The target is a protein from Betaproteobacteria annotated as containing a bacteriophage T5 Orf172 DNA-binding domain, and the sequence used here may be just one domain of it.

Target sequence: MNIGSGQFVYMAMMQDSPYLVKIGHSHNPIDRERSLFDAGVPEPYHMLHVWEVHDMLHVEKGVIHPWLERFRNIYRKEIFHLDAIYPDLIDPEIWDSINGLNLANKLSGAIDDYLKQRNIAYQRVWYNDLERYDAAIQEQKKSS

Starting nanobody: EVQLVESGGGLVQAGGSLRLSCVASGIRISRYALAWYRQPPGNERDWVATIWLSIIAYADSVKGRFTVSRDNAKNTLYLQMNSLEPEDTATYYCWDWFNDIWGQGTLVTVSS

The predicted pose of the binder on its target:
């Protein structure tokens, strides 16, 4: 993790809601994924894309959320509609969950481009690296 | 280090069957979106199938003939290919959607 801030913005999805993405922040996305399920949601969120940034609250709430405002869910302010962002990219011949993954990939690239346009430093963080990061934090807790 | 290694390709007669394997290391495949793609000679890679949690999806050209499965204890993704046709001739790849990692591929040749 080149930035080393420990501040992350994430995009997550529930499998049964494949056109809705949650864009949130966490100091530990793997722990966040766990805690969201532990809070009694009906199915797990899955972390699809993660950006390490210098100021996660600003990037989430001051940059990405306002940029996507017209696609925001009217009831849940951290939820955005992929099918509203990319209505023409849905392939009716494939399962909705696979369409959702494809649209989430497209949006993640658009987020990359937007952060670059705004001169916001970020590092994409792959899921296996996030798992190693979480494991290191859990090991520290055992030692302290 | 995430690594995917395909195996099980070979020469088979039309109507025959093969099972491909994709062994993963550096990840636990049970939580990942994994896919099979194929690249026919001189053509682009075509999507074959995806498995993500409880969802398995197939391209129309392989539905009813190909089956994706995984063995979490062996950390291995499988592609069972039945009723093979010459147009199934291709190099078959597995792909990890979450880490954007491809295997090296395994060649399947279906003779008429």
């Amino acid at each position: 993790m080149n930035i080393g801030s420990g501040q992350f913005v994430y995009m997550a999805m529930m499998q049964d809601s494949p056109y809705l993405v949650k864009i949130g922040h966490s100091h530990n996305p793997i722990d966040r994924e766990r805690s969201l399920f532990d809070a009694g949601v009906p199915e797990p969120y899955h972390m699809l894309h993660v950006w390490e940034v210098h100021d996660m609250l600003h990037v989430e709430k001051g940059v990405i959320h306002p940029w996507l405002e017209r696609f925001r869910n009217i009831y849940r302010k951290e939820i955005f509609h992929l099918d509203a962002i990319y209505p023409d990219l849905i392939d009716p011949e494939i399962w909705d969950s696979i369409n959702g993954l494809n649209l989430a990939n497209k949006l993640s690239g658009a987020i990359d481009d937007y952060l670059k346009q705004r001169n916001i430093a970020y590092q994409r963080v792959w899921y296996n690296d996030l798992e190693r990061y979480d494991a290191a934090i859990q090991e520290q807790k055992k030692s302290s | 280090e995430v690594q995917l290694v395909e195996s099980g390709g070979g020469l088979v007669q039309a109507g025959g069957s093969l099972r491909l394997s994709c062994v993963a290391s550096g990840i636990r495949i049970s939580r990942y979106a994994l896919a099979w793609y194929r690249q026919p000679p001189g053509n682009e890679r075509d999507w074959v199938a995806t498995i993500w949690l409880s969802i398995i999806a197939y391209a129309d050209s392989v539905k009813g003939r190909f089956t994706v499965s995984r063995d979490n204890a062996k950390n291995t993704l499988y592609l069972q290919m039945n009723s093979l046709e010459p147009e199934d001739t291709a190099t078959y790849y597995c792909w990890d959607w979450f880490n954007d990692i491809w295997g090296q591929g395994t060649l399947v040749t279906v003779s008429s």

The site spans target helix residues S97, I98, L101, N105, Y127, N128 and E131, strand residues M13, H46 and L48, and loop residues Q15, D91, I94 and W126. Both chains are numbered sequentially, so binder positions follow no antibody scheme. Nothing here is measured: the structures are predicted, and each change in binding reflects how a model rates the variant's interface. Every round is compared with the parent sequence, the best design so far.

Round 1 makes R31→K and Y32→F in the binder's CDR1, with F98→G and N99→D in CDR3. R31 has no steady partner, Y32 rests on target Y127 and hydrogen-bonds to E131, F98 touches target L48 and Y127, and N99 hydrogen-bonds to the target backbone at Y127 and N128. The variant ranks lower. The model cannot place it reliably, so there are no new contacts to read, but losing both a hydroxyl and a ring around Y127 could be costly.

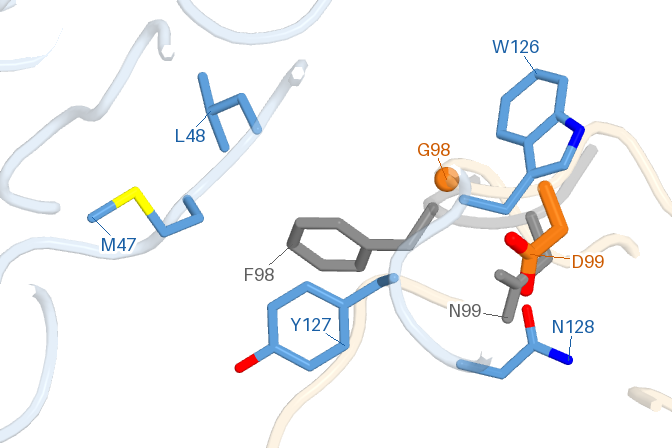
N99→D and F98→G, overlaid on the parent pose near target L48, Y127 and N128, with old side chains gray, new ones orange and target residues blue. In every panel, a dashed line is a polar contact in that particular model; the text follows the consensus of the predictions, so the two can differ.

Round 2 turns to CDR2 with S54→G, I55→F and I56→Y. S54 hydrogen-bonds to target Q15, I55 lies against target Q15 and W95, and I56 only grazes W95. This combination also ranks lower, and its placement is uncertain. It may suffer from giving up a polar contact while crowding the loop with aromatic rings.

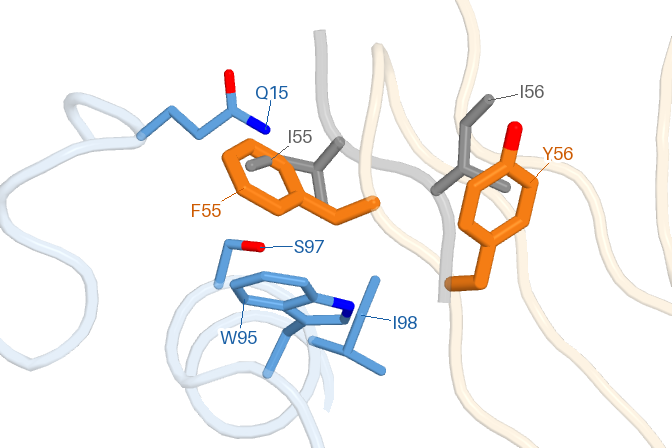
I55→F and I56→Y beside target Q15, W95, S97 and I98.

Round 3 combines W52→F, I55→S and N99→S. W52, in CDR2, packs against target Q15, H46 and L101 and hydrogen-bonds to Q15 through its backbone, while I55 and N99 sit as before. The result ranks below the parent sequence, without a dependable pose. All three side chains shrink, and any of them could be responsible.

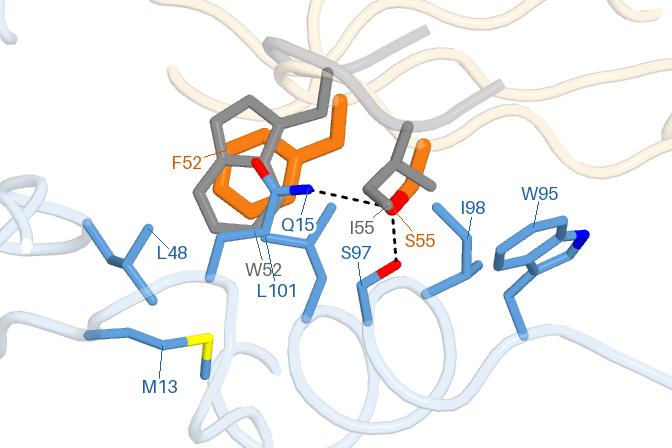
W52→F and I55→S near target M13, Q15, I98 and L101.

In round 4, Y32→W replaces the tyrosine that meets target Y127 and E131, and I55→L reshapes the side chain on target Q15 and W95. The pair ranks lower, with no clear docking. Both mutations look conservative, but tryptophan cannot put a hydrogen-bond donor where tyrosine does, and leucine branches differently from isoleucine.

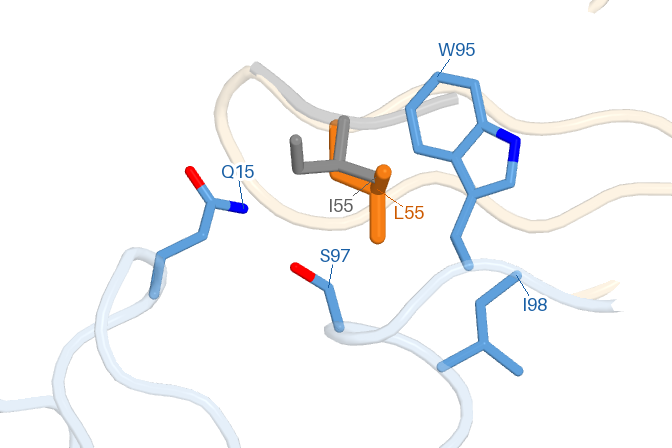
I55→L next to target Q15, W95 and I98.

Round 5 takes W52→F, I55→S and N99→S again and adds S54→G, so three of the binder's residues on target Q15 change along with its link to the Y127 backbone. Once more the ranking is lower and the pose unresolved. The added glycine does not rescue the set, and the starting design remains the parent sequence.

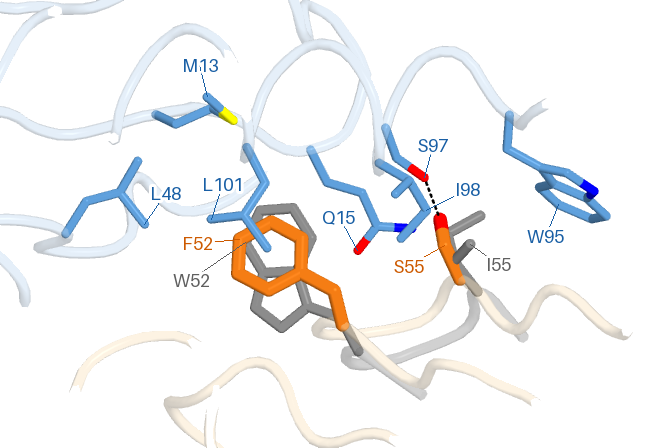
W52→F and I55→S with target Q15, W95, S97 and L101.

Round 6 brings Y32→R together with W97→Q, F98→Y and D100→N in CDR3. Y32 meets target Y127 and E131, W97 spreads over target L48, H49, L101 and N105, F98 lies on L48 and Y127, and D100 touches target W126. This variant ranks higher and becomes the parent sequence, carrying all four mutations.

R32 keeps the packing on Y127 and forms a salt bridge with E131. Y98 retains the ring contacts, hydrogen-bonds to target H46, and pairs its backbone with that of Y127. Q97 touches only L101, and N100 stays on W126. Elsewhere, binder A33 reaches L101, binder I56 and K63 gain hydrogen bonds to target W95 and E93 respectively, and binder I55 leaves Q15. Better charge pairing and a more closely seated CDR3 are plausible explanations, though no single mutation can take the credit.

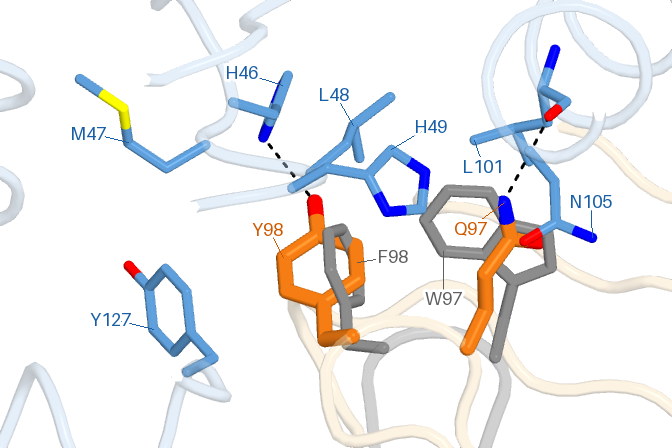
F98→Y and W97→Q among target H46, L48, L101, N105 and Y127.

Round 7 tests I56→T, Y98→F and N99→S. I56 bonds through its backbone to target W95, Y98 reaches target H46, L48 and Y127, and N99 holds the target backbone at Y127 and N128. The variant ranks far lower and has no trustworthy pose. Removing the hydroxyl and the amide from neighboring residues may loosen CDR3.

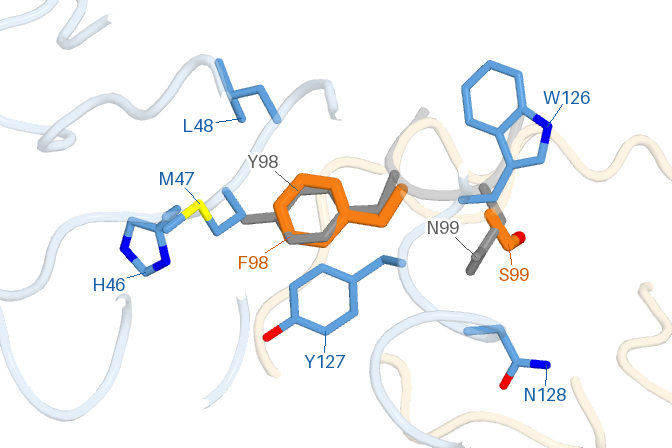
Y98→F and N99→S near target H46, L48, Y127 and N128.

Round 8 pairs I55→W with N100→L, where I55 now packs against target W95 and I98, and N100 against target W126. It ranks much lower, and the model settles on no binding mode. Adding hydrophobic surface beside hydrophobic partners sounds reasonable, but the indole may not fit, or position 100 may need to stay polar.

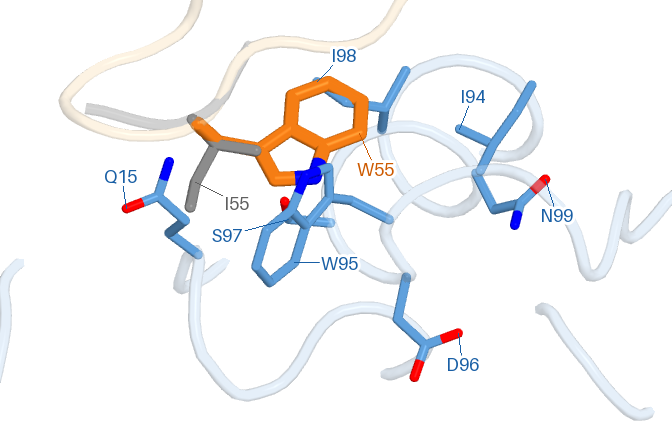
I55→W, overlaid on the parent pose near target Q15, W95 and I98.

Round 9 stays within CDR3, with N99→S at the target's Y127–N128 backbone and N100→D beside target W126. The ranking falls far below the parent sequence, with no reliable placement. Aspartate is the starting residue at 100, which makes the shortened side chain at 99 a natural suspect, although the restored charge could also matter.

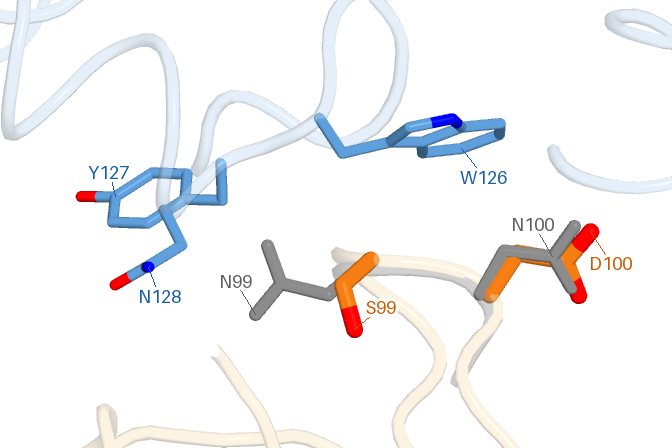
N99→S and N100→D, overlaid on the parent pose by target W126, Y127 and N128.

Round 10 makes A33→D, L53→A and N99→S. A33 in CDR1 touches target L101, L53 in CDR2 covers target Q15 and H46, and N99 has its usual backbone partners. These together rank far lower and leave the pose in doubt. A carboxylate against leucine would be poorly solvated, and the other two mutations trim side chains that make contacts.

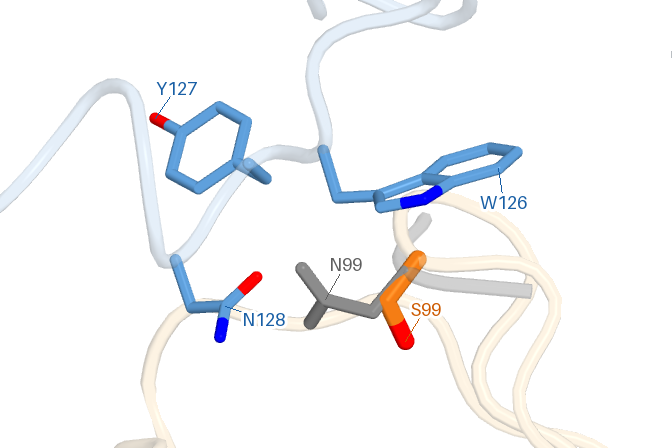
N99→S alongside target W126, Y127 and N128.

For round 11, the mutations are W52→F and Q97→G. W52 by now touches target M13, Q15, H46, S97 and L101, and binder Q97 also leans on L101. The variant ranks much lower, with no convincing complex. Phenylalanine probably covers less of this broad patch than the indole, and glycine both drops a contact and makes CDR3 more flexible.

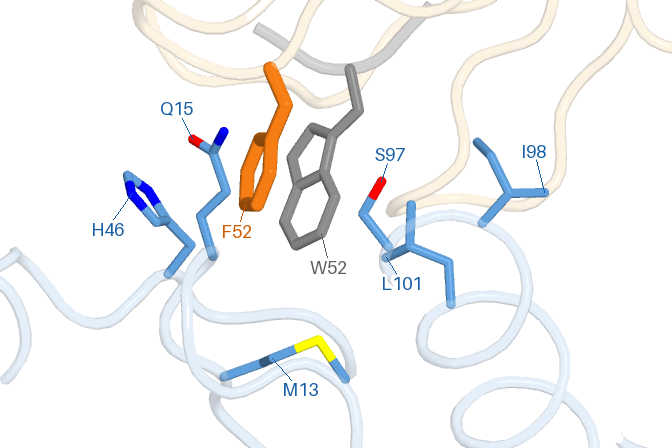
W52→F amid target M13, Q15, H46, S97 and L101.

Round 12 introduces A33→K and Q97→R at two binder positions that rest on target L101. Its ranking is far lower, and its docking is uncertain. Two long, positively charged side chains converging on one leucine could repel each other and be hard to bury.

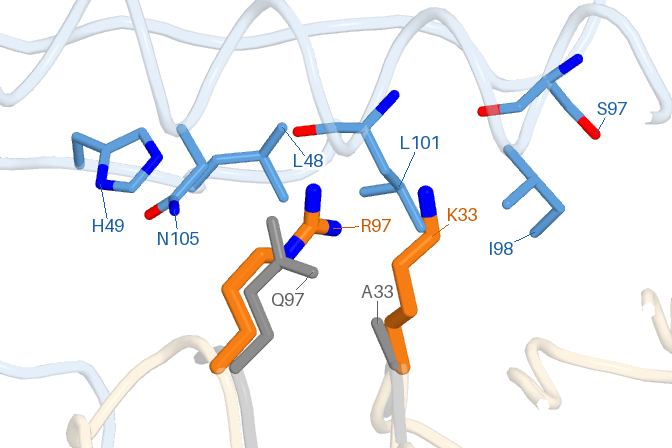
Q97→R and A33→K, overlaid on the parent pose around target L48, L101 and N105.

Round 13 tries Q97→L, facing target L101, along with N99→S at the target's Y127–N128 backbone. This too ranks far lower, without a settled pose. Leucine against leucine is chemically sensible, but it comes with a serine shared by several lower-ranked variants, so its own effect is unknown.

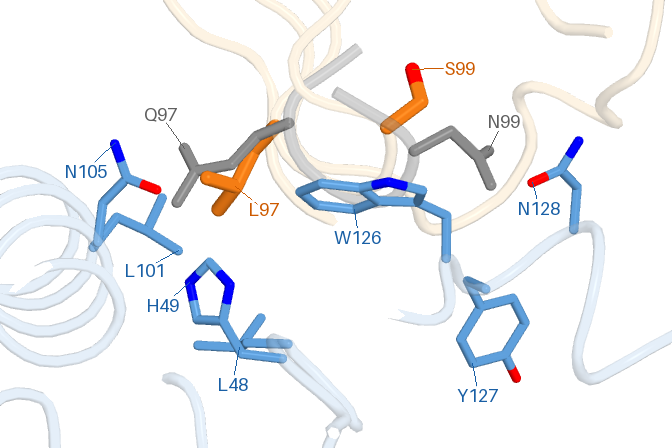
Q97→L and N99→S near target L101, N105, Y127 and N128.

Round 14 combines R32→Y, I55→L and A57→P. R32 forms the salt bridge to target E131, I55 touches target W95 and I98, and A57 in CDR2 also touches I98. The outcome is a much lower ranking and no credible placement. Returning to tyrosine forfeits the charge pair, and proline may distort the backbone beside I98.

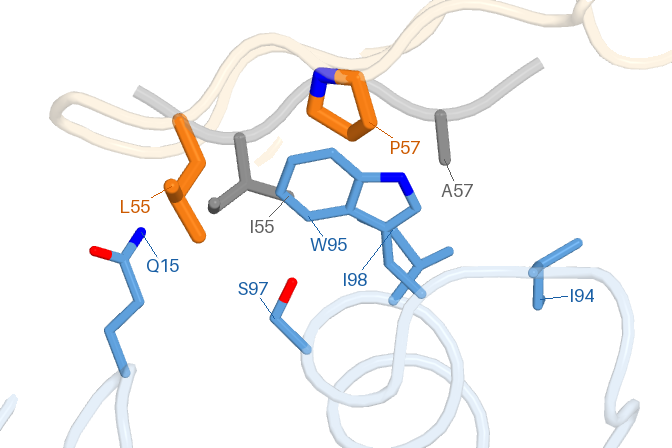
I55→L and A57→P beside target I94, W95 and I98.

Round 15 makes G26→N, I56→L, N99→Q and N100→F. G26 in CDR1 just brushes target N128, I56 bonds through its backbone to target W95, and N99 and N100 line the target's W126–N128 stretch. The variant ranks far lower and cannot be docked with confidence. Glutamine keeps the amide but may overshoot the backbone groups that asparagine reaches, although the other three mutations cloud that reading.

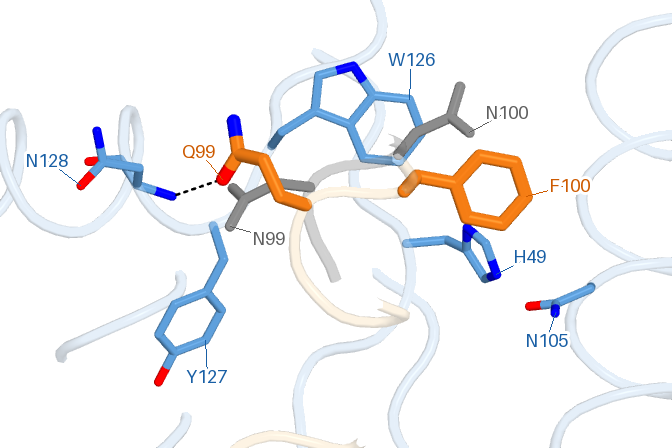
N99→Q and N100→F near target W126, Y127 and N128.

Round 16 reworks CDR2 with L53→F, I55→S and I56→T. L53 lies on target Q15 and H46, I55 on target W95 and I98, and I56 has its backbone bond to W95. The new sequence ranks higher, and all three mutations pass into the parent sequence.

F53 covers the same pair as leucine. S55 hydrogen-bonds to target Q15 and S97 while still touching I98, and T56 only skims I98. Some contacts go: binder W47 leaves target I94, and the hydrogen bonds from binder K63 to target E93 and from binder Y98 to target H46 disappear. A small hydroxyl plausibly suits the polar spot between Q15 and S97. Both I55→S and I56→T appeared earlier in lower-ranked variants, each time with N99→S, which shows how a combination can hide a usable mutation.

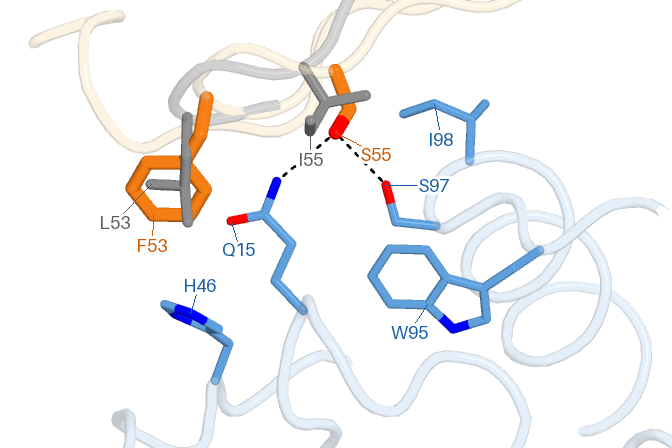
I55→S and L53→F near target Q15, H46, S97 and I98.

Round 17 makes I29→V and S30→E in CDR1, where neither original residue has a steady contact with the target. The variant ranks higher, and both mutations are kept in the parent sequence. V29 and E30 make no steady contact either, so the contacts do not explain the gain. An indirect effect on loop shape or charge is possible.

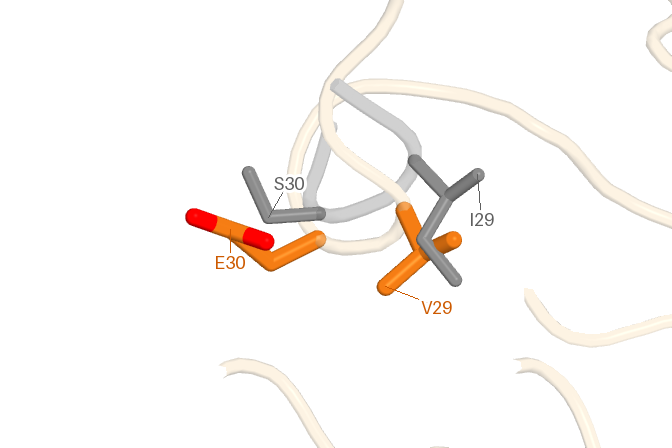
I29→V and S30→E, with no target residue close enough to be drawn.

Round 18 applies T50→Y, Q97→S and Y98→F. T50 in CDR2 touches target I98, binder Q97 now packs against target L101 and N105 and hydrogen-bonds to N105, and binder Y98 sits on target L48 and Y127. This set ranks far lower, with no dependable pose. Tyrosine may crowd I98, and serine is probably too short to reach N105. The hydroxyl of Y98 no longer bonds to H46 in this parent sequence, so its loss is harder to interpret.

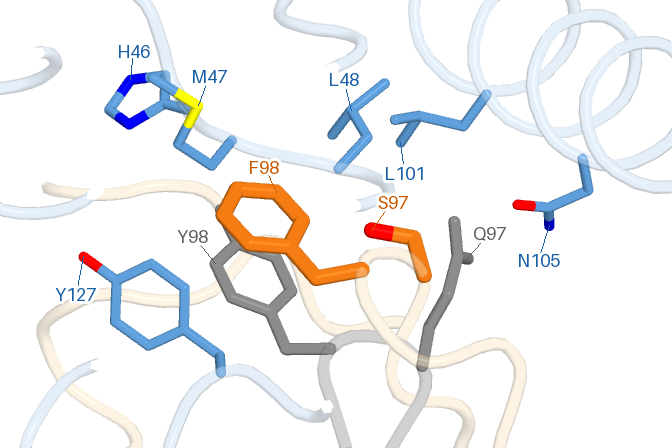
Y98→F and Q97→S near target L48, L101, N105 and Y127.

The best design overall is the one from round 17, carrying I29→V, S30→E, Y32→R, L53→F, I55→S, I56→T, W97→Q, F98→Y and D100→N. It ranks far higher than the start, though its predicted interface is only moderately confident.

Final nanobody: EVQLVESGGGLVQAGGSLRLSCVASGIRVERRALAWYRQPPGNERDWVATIWFSSTAYADSVKGRFTVSRDNAKNTLYLQMNSLEPEDTATYYCWDQYNNIWGQGTLVTVSS

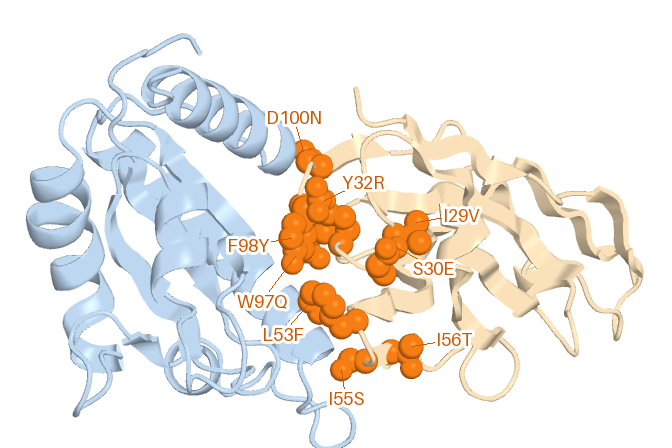
The whole final complex, with the target pale blue, the binder pale orange and the side chains that differ from the start as orange spheres.

The predictions favor a binder that holds two patches. At the target's W126–E131 stretch, they favor arginine at binder position 32 to pair with E131, tyrosine at 98 to lie on L48 and Y127, and asparagines at 99 and 100, the first bonding to the target backbone and the second resting on W126. At the patch around target Q15, H46, I98 and L101, they favor a broad tryptophan at binder 52, phenylalanine at 53, a small hydrogen-bonding serine at 55, and compact residues at 50 and 57. Between the patches, a neutral glutamine at binder 97 meets target L101 and N105.

The predictions argue against shrinking binder W52, replacing binder N99, putting an aromatic ring at 55, or bringing charge against target L101. Each of these appears only in lower-ranked variants, but always alongside other mutations, so they are cautions and not isolated effects.